# Editing a nanobody against a Pseudomonas response regulator

The target is a Pseudomonas response regulator, or possibly one domain of it: MREFDAVTGVPLATEPARLKVLIAEDDELLRWIAEEVVEQLGLGVVSFECADEAITYMRANPDEVSMVVTDYIMPGELDGWEFAKQVCRKWPEVPVILTTGSAGESEGNIRFLQKPWQIGELTDLIRSAVAAIQRRQQR

The starting binder is a 115-residue nanobody: QVQLVESGGGLVQAGGSLRLSCAASGFSDVYAIMAWYRQAPGKEREWVAAILTILGSTKYADSVKGRFTISRDNAKNTVYLQMNSLKPEDTAVYYCYVLDDDDYWGQGTQVTVSA

Backbone model:
């Protein structure tokens, strides 16, 4: 977003870009399913096969990602839990949905989704996060 | 219980067509994902095509795009794989797959494409 009002210096932070969901998931089918859920909700999507690439993208594009959906276990140096914690620390306004094979409780800005998850469960979590983000932006 | 019954495999010459069927029962189709995988001799099982039952969306592996079509019978829990322009590289055991509360696999059906 190179759009600043050069006269006033006010950034155009409310601008029209759709909310963008970052997906980190190494399983091609699960990654595609998550992309479809995101797109059916009218949201932008970017996806990666590992957390290392996902965090690199977020560092290079610090204002583009509105929420994260990540698998817990993925190949690479970062696992999904470490990735989620870095997101919460560096981008505290960005909610994280963490998918895991173990039962877990939501903790801070990280919400757990137990596998096997259904499309409806993921949809409901994303929709809830979008509503919260949109309320903040309209204030 | 989930049961998957595959049919339609066989021997076909390159350039030919086959239609695989998978009759699935014992799961809720509201949130199910139905797919085909294949495994060639000496290779790992690979995903071929999938359909999301509630959304109707389909996805294909790059190796089969434009040649294969996955579809579903709305009245029956049956998924099909129409395979056109078959190549010897498509020779494999094809497995029906359903993801619901767990993942389930069919017995497999052999597809053999001769030059």
């Amino acid at each position: 977003m190179r759009e600043f009002d050069a006269v006033t210096g006010v950034p155009l932070a409310t601008e029209p870009a759709r909310l963008k969901v970052l997906i980190a998931e190494d399983d091609e089918l699960l990654r595609w399913i998550a992309e479809e859920v995101v797109e059916q909700l009218g949201l932008g999507v970017v996806s990666f096969e590992c957390a290392d690439e996902a965090i690199t993208y977020m560092r290079a594009n610090p204002d583009e990602v509105s929420m994260v959906v990540t698998d817990y276990i993925m190949p690479g140096e970062l696992d999904g839990w470490e990735f989620a914690k870095q997101v919460c620390r560096k981008w505290p306004e960005v909610p994280v949905i963490l998918t895991t094979g173990s039962a877990g409780e939501s903790e801070g800005n990280i919400r757990f989704l137990q596998k096997p998850w259904q499309i409806g469960e993921l949809t409901d979590l994303i929709r809830s996060a979008v509503a919260a983000i949109q309320r903040r932006q309209q204030r | 219980q989930v049961q998957l019954v595959e049919s339609g495999g066989g021997l076909v010459q390159a350039g030919g067509s086959l239609r695989l069927s998978c009759a699935a029962s014992g799961f809720s189709d509201v949130y199910a994902i139905m797919a085909w995988y294949r495994q060639a001799p000496g290779k790992e099982r690979e995903w071929v095509a999938a359909i999301l039952t509630i959304l109707g969306s389909t996805k294909y592996a790059d190796s089969v795009k434009g040649r294969f079509t996955i579809s579903r019978d709305n009245a029956k829990n049956t998924v099909y794989l129409q395979m056109n322009s078959l190549k010897p590289e498509d020779t494999a055991v094809y497995y029906c797959y359903v993801l619901d509360d767990d993942d389930y696999w069919g017995q497999g059906t052999q597809v053999t494409v001769s030059a």

Both chains are numbered sequentially, without an antibody numbering scheme. The site is mostly helical. Target L29, W32, I33, V37 and I119 offer nonpolar surface, while target E28, E36, Q40 and Q118 supply polar groups. All structures and outcomes here are computer predictions, not measurements.

Each round edits the parent sequence, the best design so far, and is compared with it.

## Round 1

The edits are L to S at position 52 and D to E at 103. Binder L52, in CDR2, rests against target W32, I33, E36 and I119; binder D103, in CDR3, makes no lasting contact.

The pair is predicted to be advantageous and is kept. Binder S52 hydrogen-bonds to target E36, while binder I33 and A50 replace S57 against target W32. These gains may offset the lost leucine contacts.

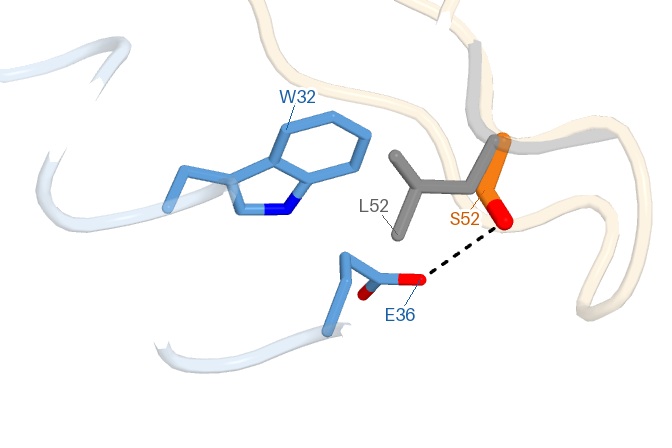
L to S at position 52 beside target W32 and E36, with the old side chain gray, the new one orange and the target blue. Throughout, dashed lines are the polar contacts of just the one model drawn; the text goes by what most predictions agree on, which may be fewer bonds.

## Round 2

This round tries S to G at position 57, T to W at 58 and L to V at 99. Binder S57 hydrogen-bonds to target E36, binder T58 grazes target W32, and binder L99 meets target I33 and I119.

The variant scores below the parent sequence and is dropped. It cannot be placed reliably on the target, so contacts offer no explanation.

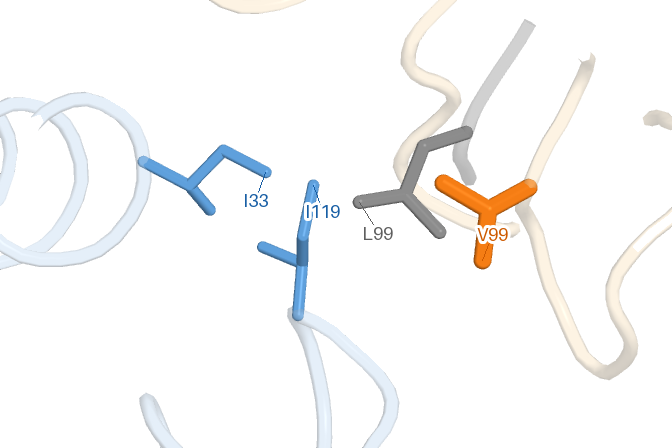
L to V at position 99, with target I33 and I119.

## Round 3

Next come I to K at position 33, S to Y at 57 and L to T at 99. Binder I33, in CDR1, lies against target W32 and I33; binder S57 and L99 start as in round 2.

Predicted binding is much weaker, and the parent sequence stays. The binding arrangement is uncertain, but placing lysine and threonine against nonpolar surface is plausibly costly.

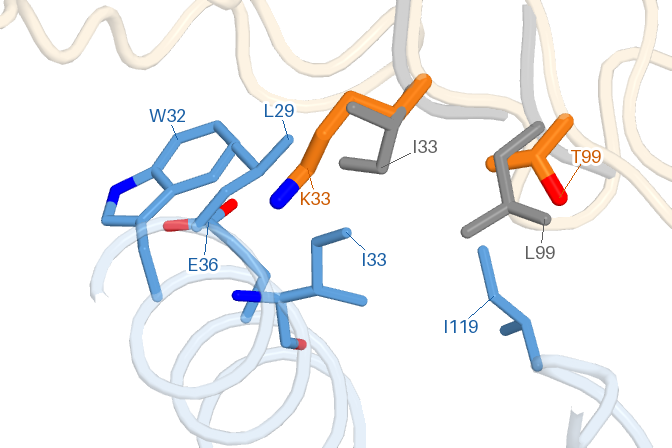
I to K at position 33 and L to T at 99, overlaid on the parent's pose near target W32, I33 and I119.

## Round 4

CDR2 receives I to L at position 54, L to M at 55 and S to D at 57. Binder I54 contacts target Q40, binder L55 skims target E36, E39 and Q40, and binder S57 bonds to target E36.

The set is predicted to be tolerated, without gain, and is not kept. The conservative replacements preserve their contacts. Binder D57 brings negative charge near target E36 and E39, surprisingly with no evident net penalty.

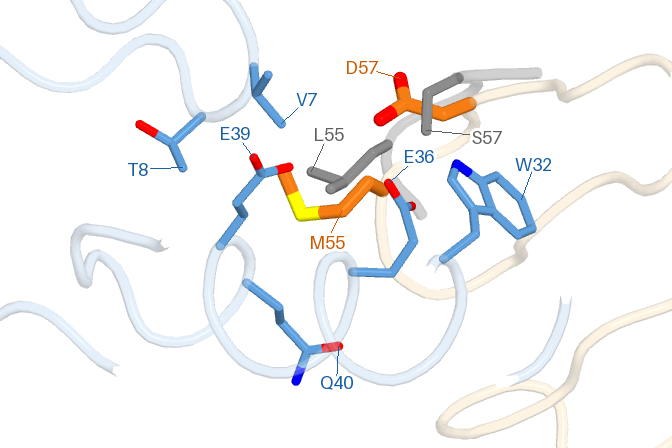
S to D at position 57 and L to M at 55, near target W32, E36, E39 and Q40.

## Round 5

The single edit is D to Q at position 100, where the binder lightly brushes target Q118 and I119.

Predicted binding is stronger, so the edit is carried forward. Binder Q100 remains just as peripheral, although binder L55 gains contact with target E36. Shedding negative charge near an acidic target may help, but local contacts do not explain the gain.

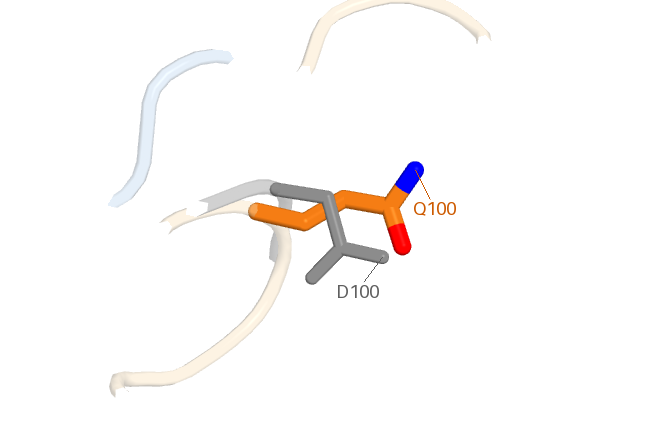
D to Q at position 100, with no target residue close enough to draw.

## Round 6

CDR3 receives L to I at position 99, Q to T at 100 and D to Y at 101. Binder L99 now grazes target I33, W117 and I119, and binder Q100 grazes target Q118 and I119. Binder D101 has a backbone hydrogen bond with target Q118.

This combination is predicted to be damaging and is discarded. Binder Y101 only skims target G120, and the loop's light contacts with target W117 and Q118 fade. The lost hydrogen bond may contribute.

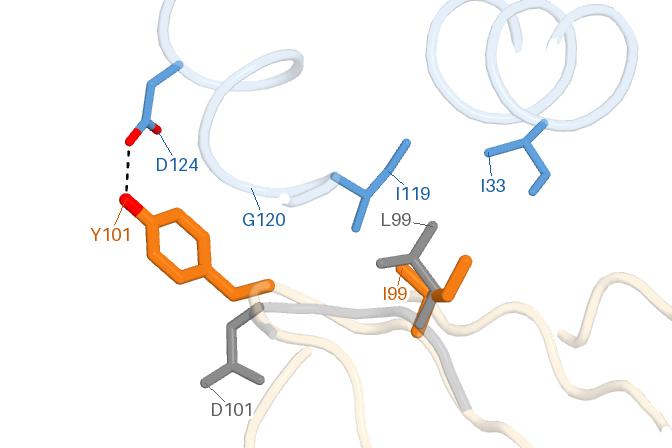
D to Y at position 101 and L to I at 99, near target I33, I119, G120 and D124.

## Round 7

The edits are A to L at position 50, L to D at 55, S to R at 57 and D to N at 101. Binder A50 touches target W32, and binder L55 touches target E36 and Q40. Binder S57 and D101 hydrogen-bond to target E36 and Q118, respectively.

The variant scores far below the parent sequence and is set aside. No dependable complex emerges. Crowding at target W32 or repulsion between binder D55 and target E36 are possible causes.

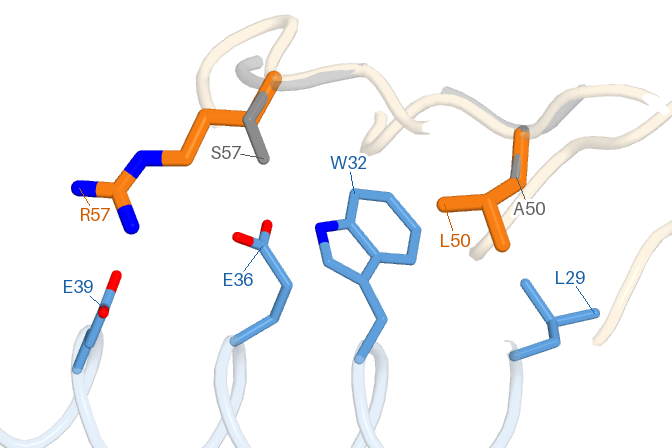
S to R at position 57 and A to L at 50, overlaid on the parent's pose near target L29, W32, E36 and E39.

## Round 8

This round combines S to L at position 52, L to Y at 55 and Q to H at 100. Binder S52 touches target W32 and bonds to target E36. Binder L55 meets target E36 and Q40, while binder Q100 brushes target Q118 and I119.

The edits are predicted to be advantageous and define the new parent sequence. The nanobody shifts, drawing its I33 and A50 away from target W32. Binder L52 again spans target W32, I33, E36 and I119, and binder Y55 reaches target Q40 and I119. Leucine may suit position 52 better with tyrosine nearby, though no edit is isolated.

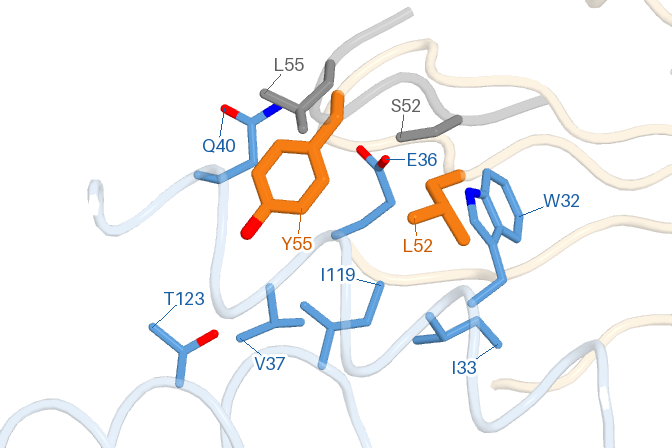
S to L at position 52 and L to Y at 55, with target W32, I33, E36, Q40 and I119.

## Round 9

Here the edits are Y to S at position 31, S to K at 57 and D to A at 102. Binder Y31 covers target I119 and G120, binder S57 touches target W32 and bonds to target E36, and binder D102 grazes target P116.

The variant scores above the parent sequence and replaces it. Binder S31 loses contact, and binder K57 lies along target W32 and E36 without a salt bridge. Binder Y55 gains target E36 and binder K59 gains target E28, which may contribute, as may removing another acid.

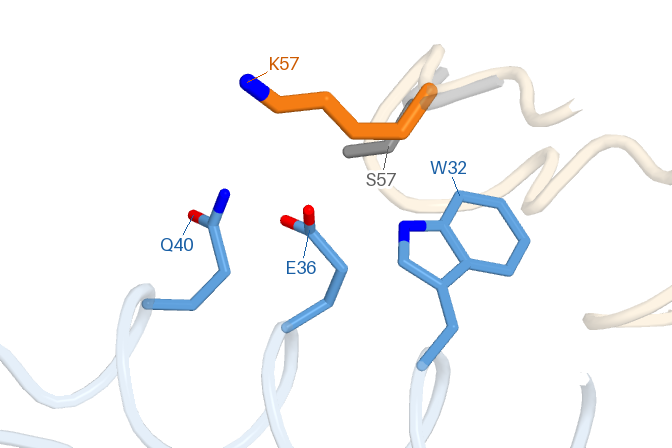
S to K at position 57, with target W32, E36 and Q40.

## Round 10

The next pair is K to V at position 59 and L to D at 99. Binder K59 lies against target E28 and W32, and binder L99 against target P116.

The pair is predicted to be severely damaging and is dropped. Binder V59 retains only target W32, while binder D62 approaches the like-charged target E28. Binder D99 merely skims target P116 and W117. Poorer charge matching and lost nonpolar contact probably outweigh a new backbone bond between binder H100 and target Q118.

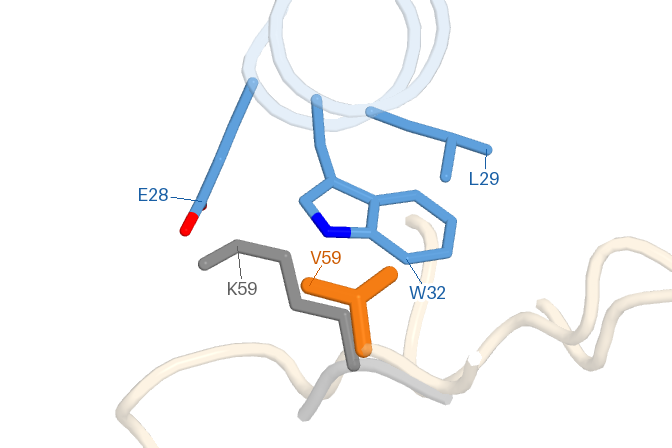
K to V at position 59, with target E28, L29 and W32.

## Round 11

The only edit is T to I at position 58, where the binder grazes target W32.

Predicted binding is essentially unchanged, and the parent sequence stands. Isoleucine makes the same marginal contact, suggesting that its added hydrophobicity goes unused.

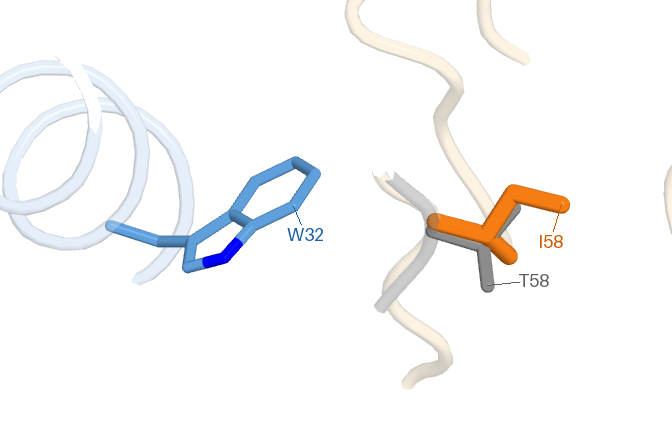
T to I at position 58, with target W32.

## Round 12

The edits are L to V at position 52 and Y to I at 97. Binder L52 contacts target W32, I33 and E36; binder Y97 brushes target L29.

Predicted binding is far weaker, so neither is kept. Binder V52 reaches only target W32, binder I97 loses contact, and binder Y55 leaves target V37, though binder K57 gains a salt bridge with target E36. Valine may lack both leucine's reach and serine's hydrogen bond, but the other edit could also be responsible.

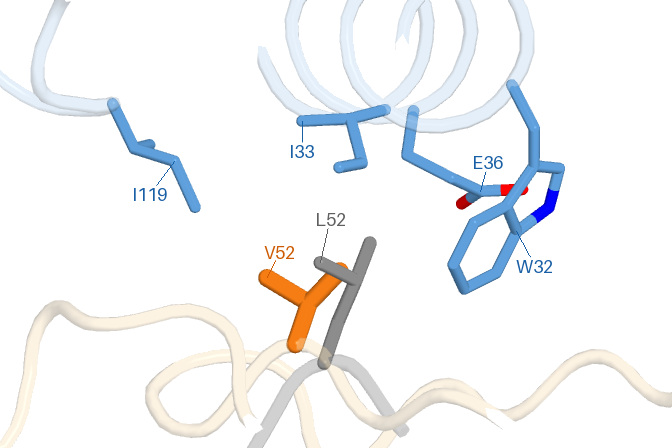
L to V at position 52, with target W32, I33, E36 and I119.

## Round 13

This round tries I to M at position 33, K to S at 57 and D to Y at 101. Binder I33 meets target I33 and I119, binder K57 meets target W32 and E36, and binder D101 skims target P116 and Q118.

The variant scores level with the parent sequence and is not adopted. Binder M33 trades target I119 for L29, and binder S57 bonds to target E36. Unlike in round 6, binder Y101 hydrogen-bonds to target Q118, which may explain its acceptance here.

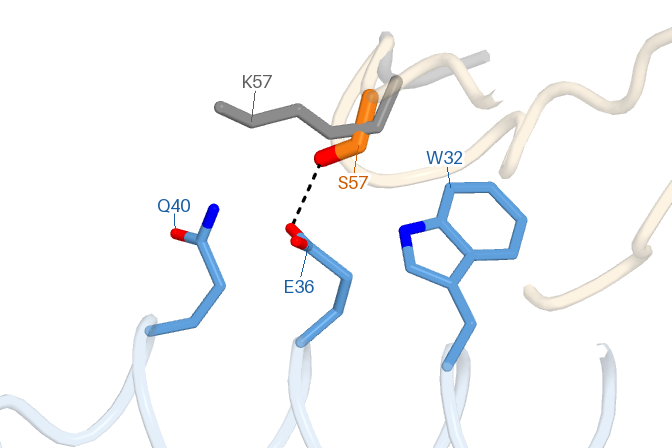
K to S at position 57, with target W32, E36 and Q40.

## Round 14

I to M at position 33 is paired with K to F at 57, starting from the same contacts as in round 13.

The pair is predicted to be tolerated, leaving the parent sequence in place. Binder M33 again reaches target L29, and binder F57 lies against target E36 and Q40. Binder A50 gains target L29 and W32, while binder Y55 loses target E36 and V37, so the changes may cancel.

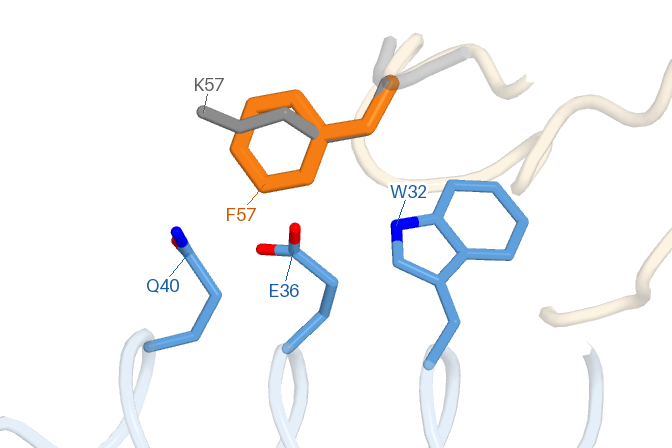
K to F at position 57, with target W32, E36 and Q40.

## Round 15

Now I to M at position 33 accompanies T to P at 53. Binder I33 touches target I33 and I119; binder T53 has no stable contact.

Predicted binding is stronger, and both edits are kept. Binder M33 meets target L29 and I33, binder A50 gains target L29 and W32, and binder K59 forms a salt bridge with target E28. Binder P53 stays off the target but may stiffen CDR2. Neither edit is tested alone.

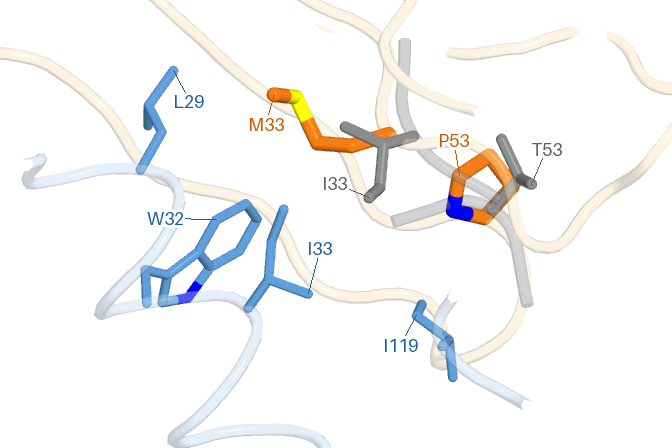
I to M at position 33 and T to P at 53, with target L29, W32, I33 and I119.

## Round 16

The edits are S to I at position 31 and A to Y at 102. Binder S31 grazes target I119, and binder A102 grazes target P116.

The variant scores below the parent sequence and is dropped. Neither larger side chain adds contact, and binder H100 loses its hydrogen bond and packing with target Q118. The added bulk may displace CDR3.

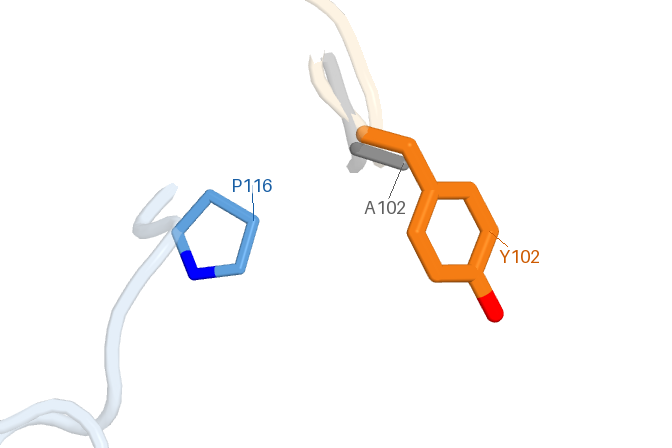
A to Y at position 102, with target P116.

## Round 17

K to S at position 57 is tested alone. Binder K57 currently rests against target E36.

The edit is predicted to be neutral and is not kept. Serine retains that contact and adds a hydrogen bond, suggesting that positive charge is unnecessary here.

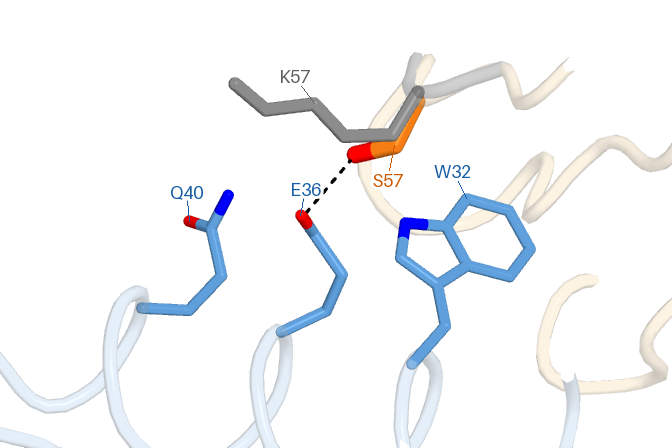
K to S at position 57, with target W32, E36 and Q40.

## Round 18

The edits are V to I at position 30, S to P at 31, A to T at 32 and K to S at 57. Binder V30 and A32 lack lasting contacts, binder S31 skims target I119, and binder K57 touches target E36.

The set is predicted to be advantageous and is kept. Binder T32 now meets target I33 and I119, binder I54 gains target I119, and binder Y37 leaves target L29. Binder I30 and P31 stay off the target, and binder S57 bonds to target E36. Since that serine alone was neutral, the gain probably involves the CDR1 edits.

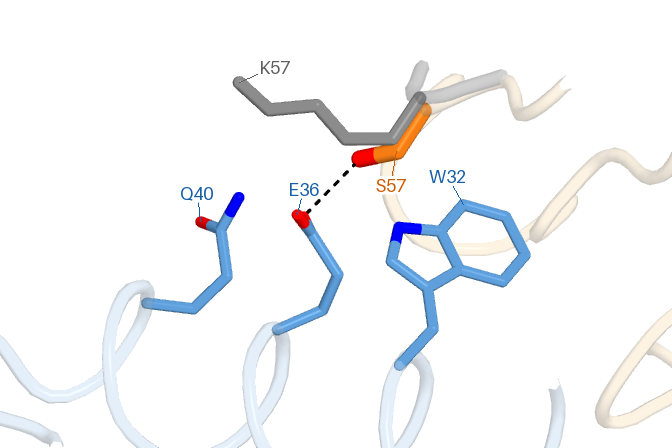
K to S at position 57, with target W32, E36 and Q40.

## What the predictions favor

Round 18 gives the best design, with a confidently modelled interface and much stronger predicted binding than the start: QVQLVESGGGLVQAGGSLRLSCAASGFSDIPTMMAWYRQAPGKEREWVAAILPIYGSTKYADSVKGRFTISRDNAKNTVYLQMNSLKPEDTAVYYCYVLHDAEYWGQGTQVTVSA

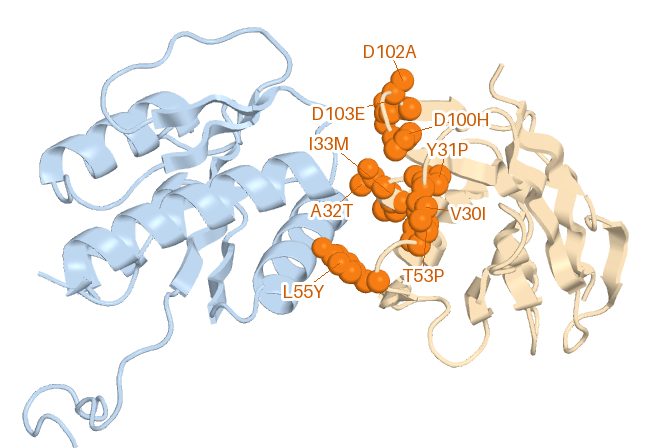
The final complex, with the target pale blue, the binder pale orange and side chains that differ from the start as orange spheres.

The predictions favor covering target L29, W32, I33 and I119 with fitted, largely nonpolar side chains: binder T32, M33, a small A50, a leucine at 52, and I54. Binder Y55 extends this cover across target E36, V37, Q40 and I119.

At the polar edge, they favor binder W47 hydrogen-bonding to target E28, with the long, positive binder K59 alongside. Binder S57 bonds to target E36, although that position accepts varied chemistry, and binder H100 rests against target Q118.

They disfavor aspartate at binder position 100. More tentatively, because these edits came in groups, they argue against charge at binder positions 33, 55 and 99, valine at 52 or 59, and extra bulk at 50 or 102.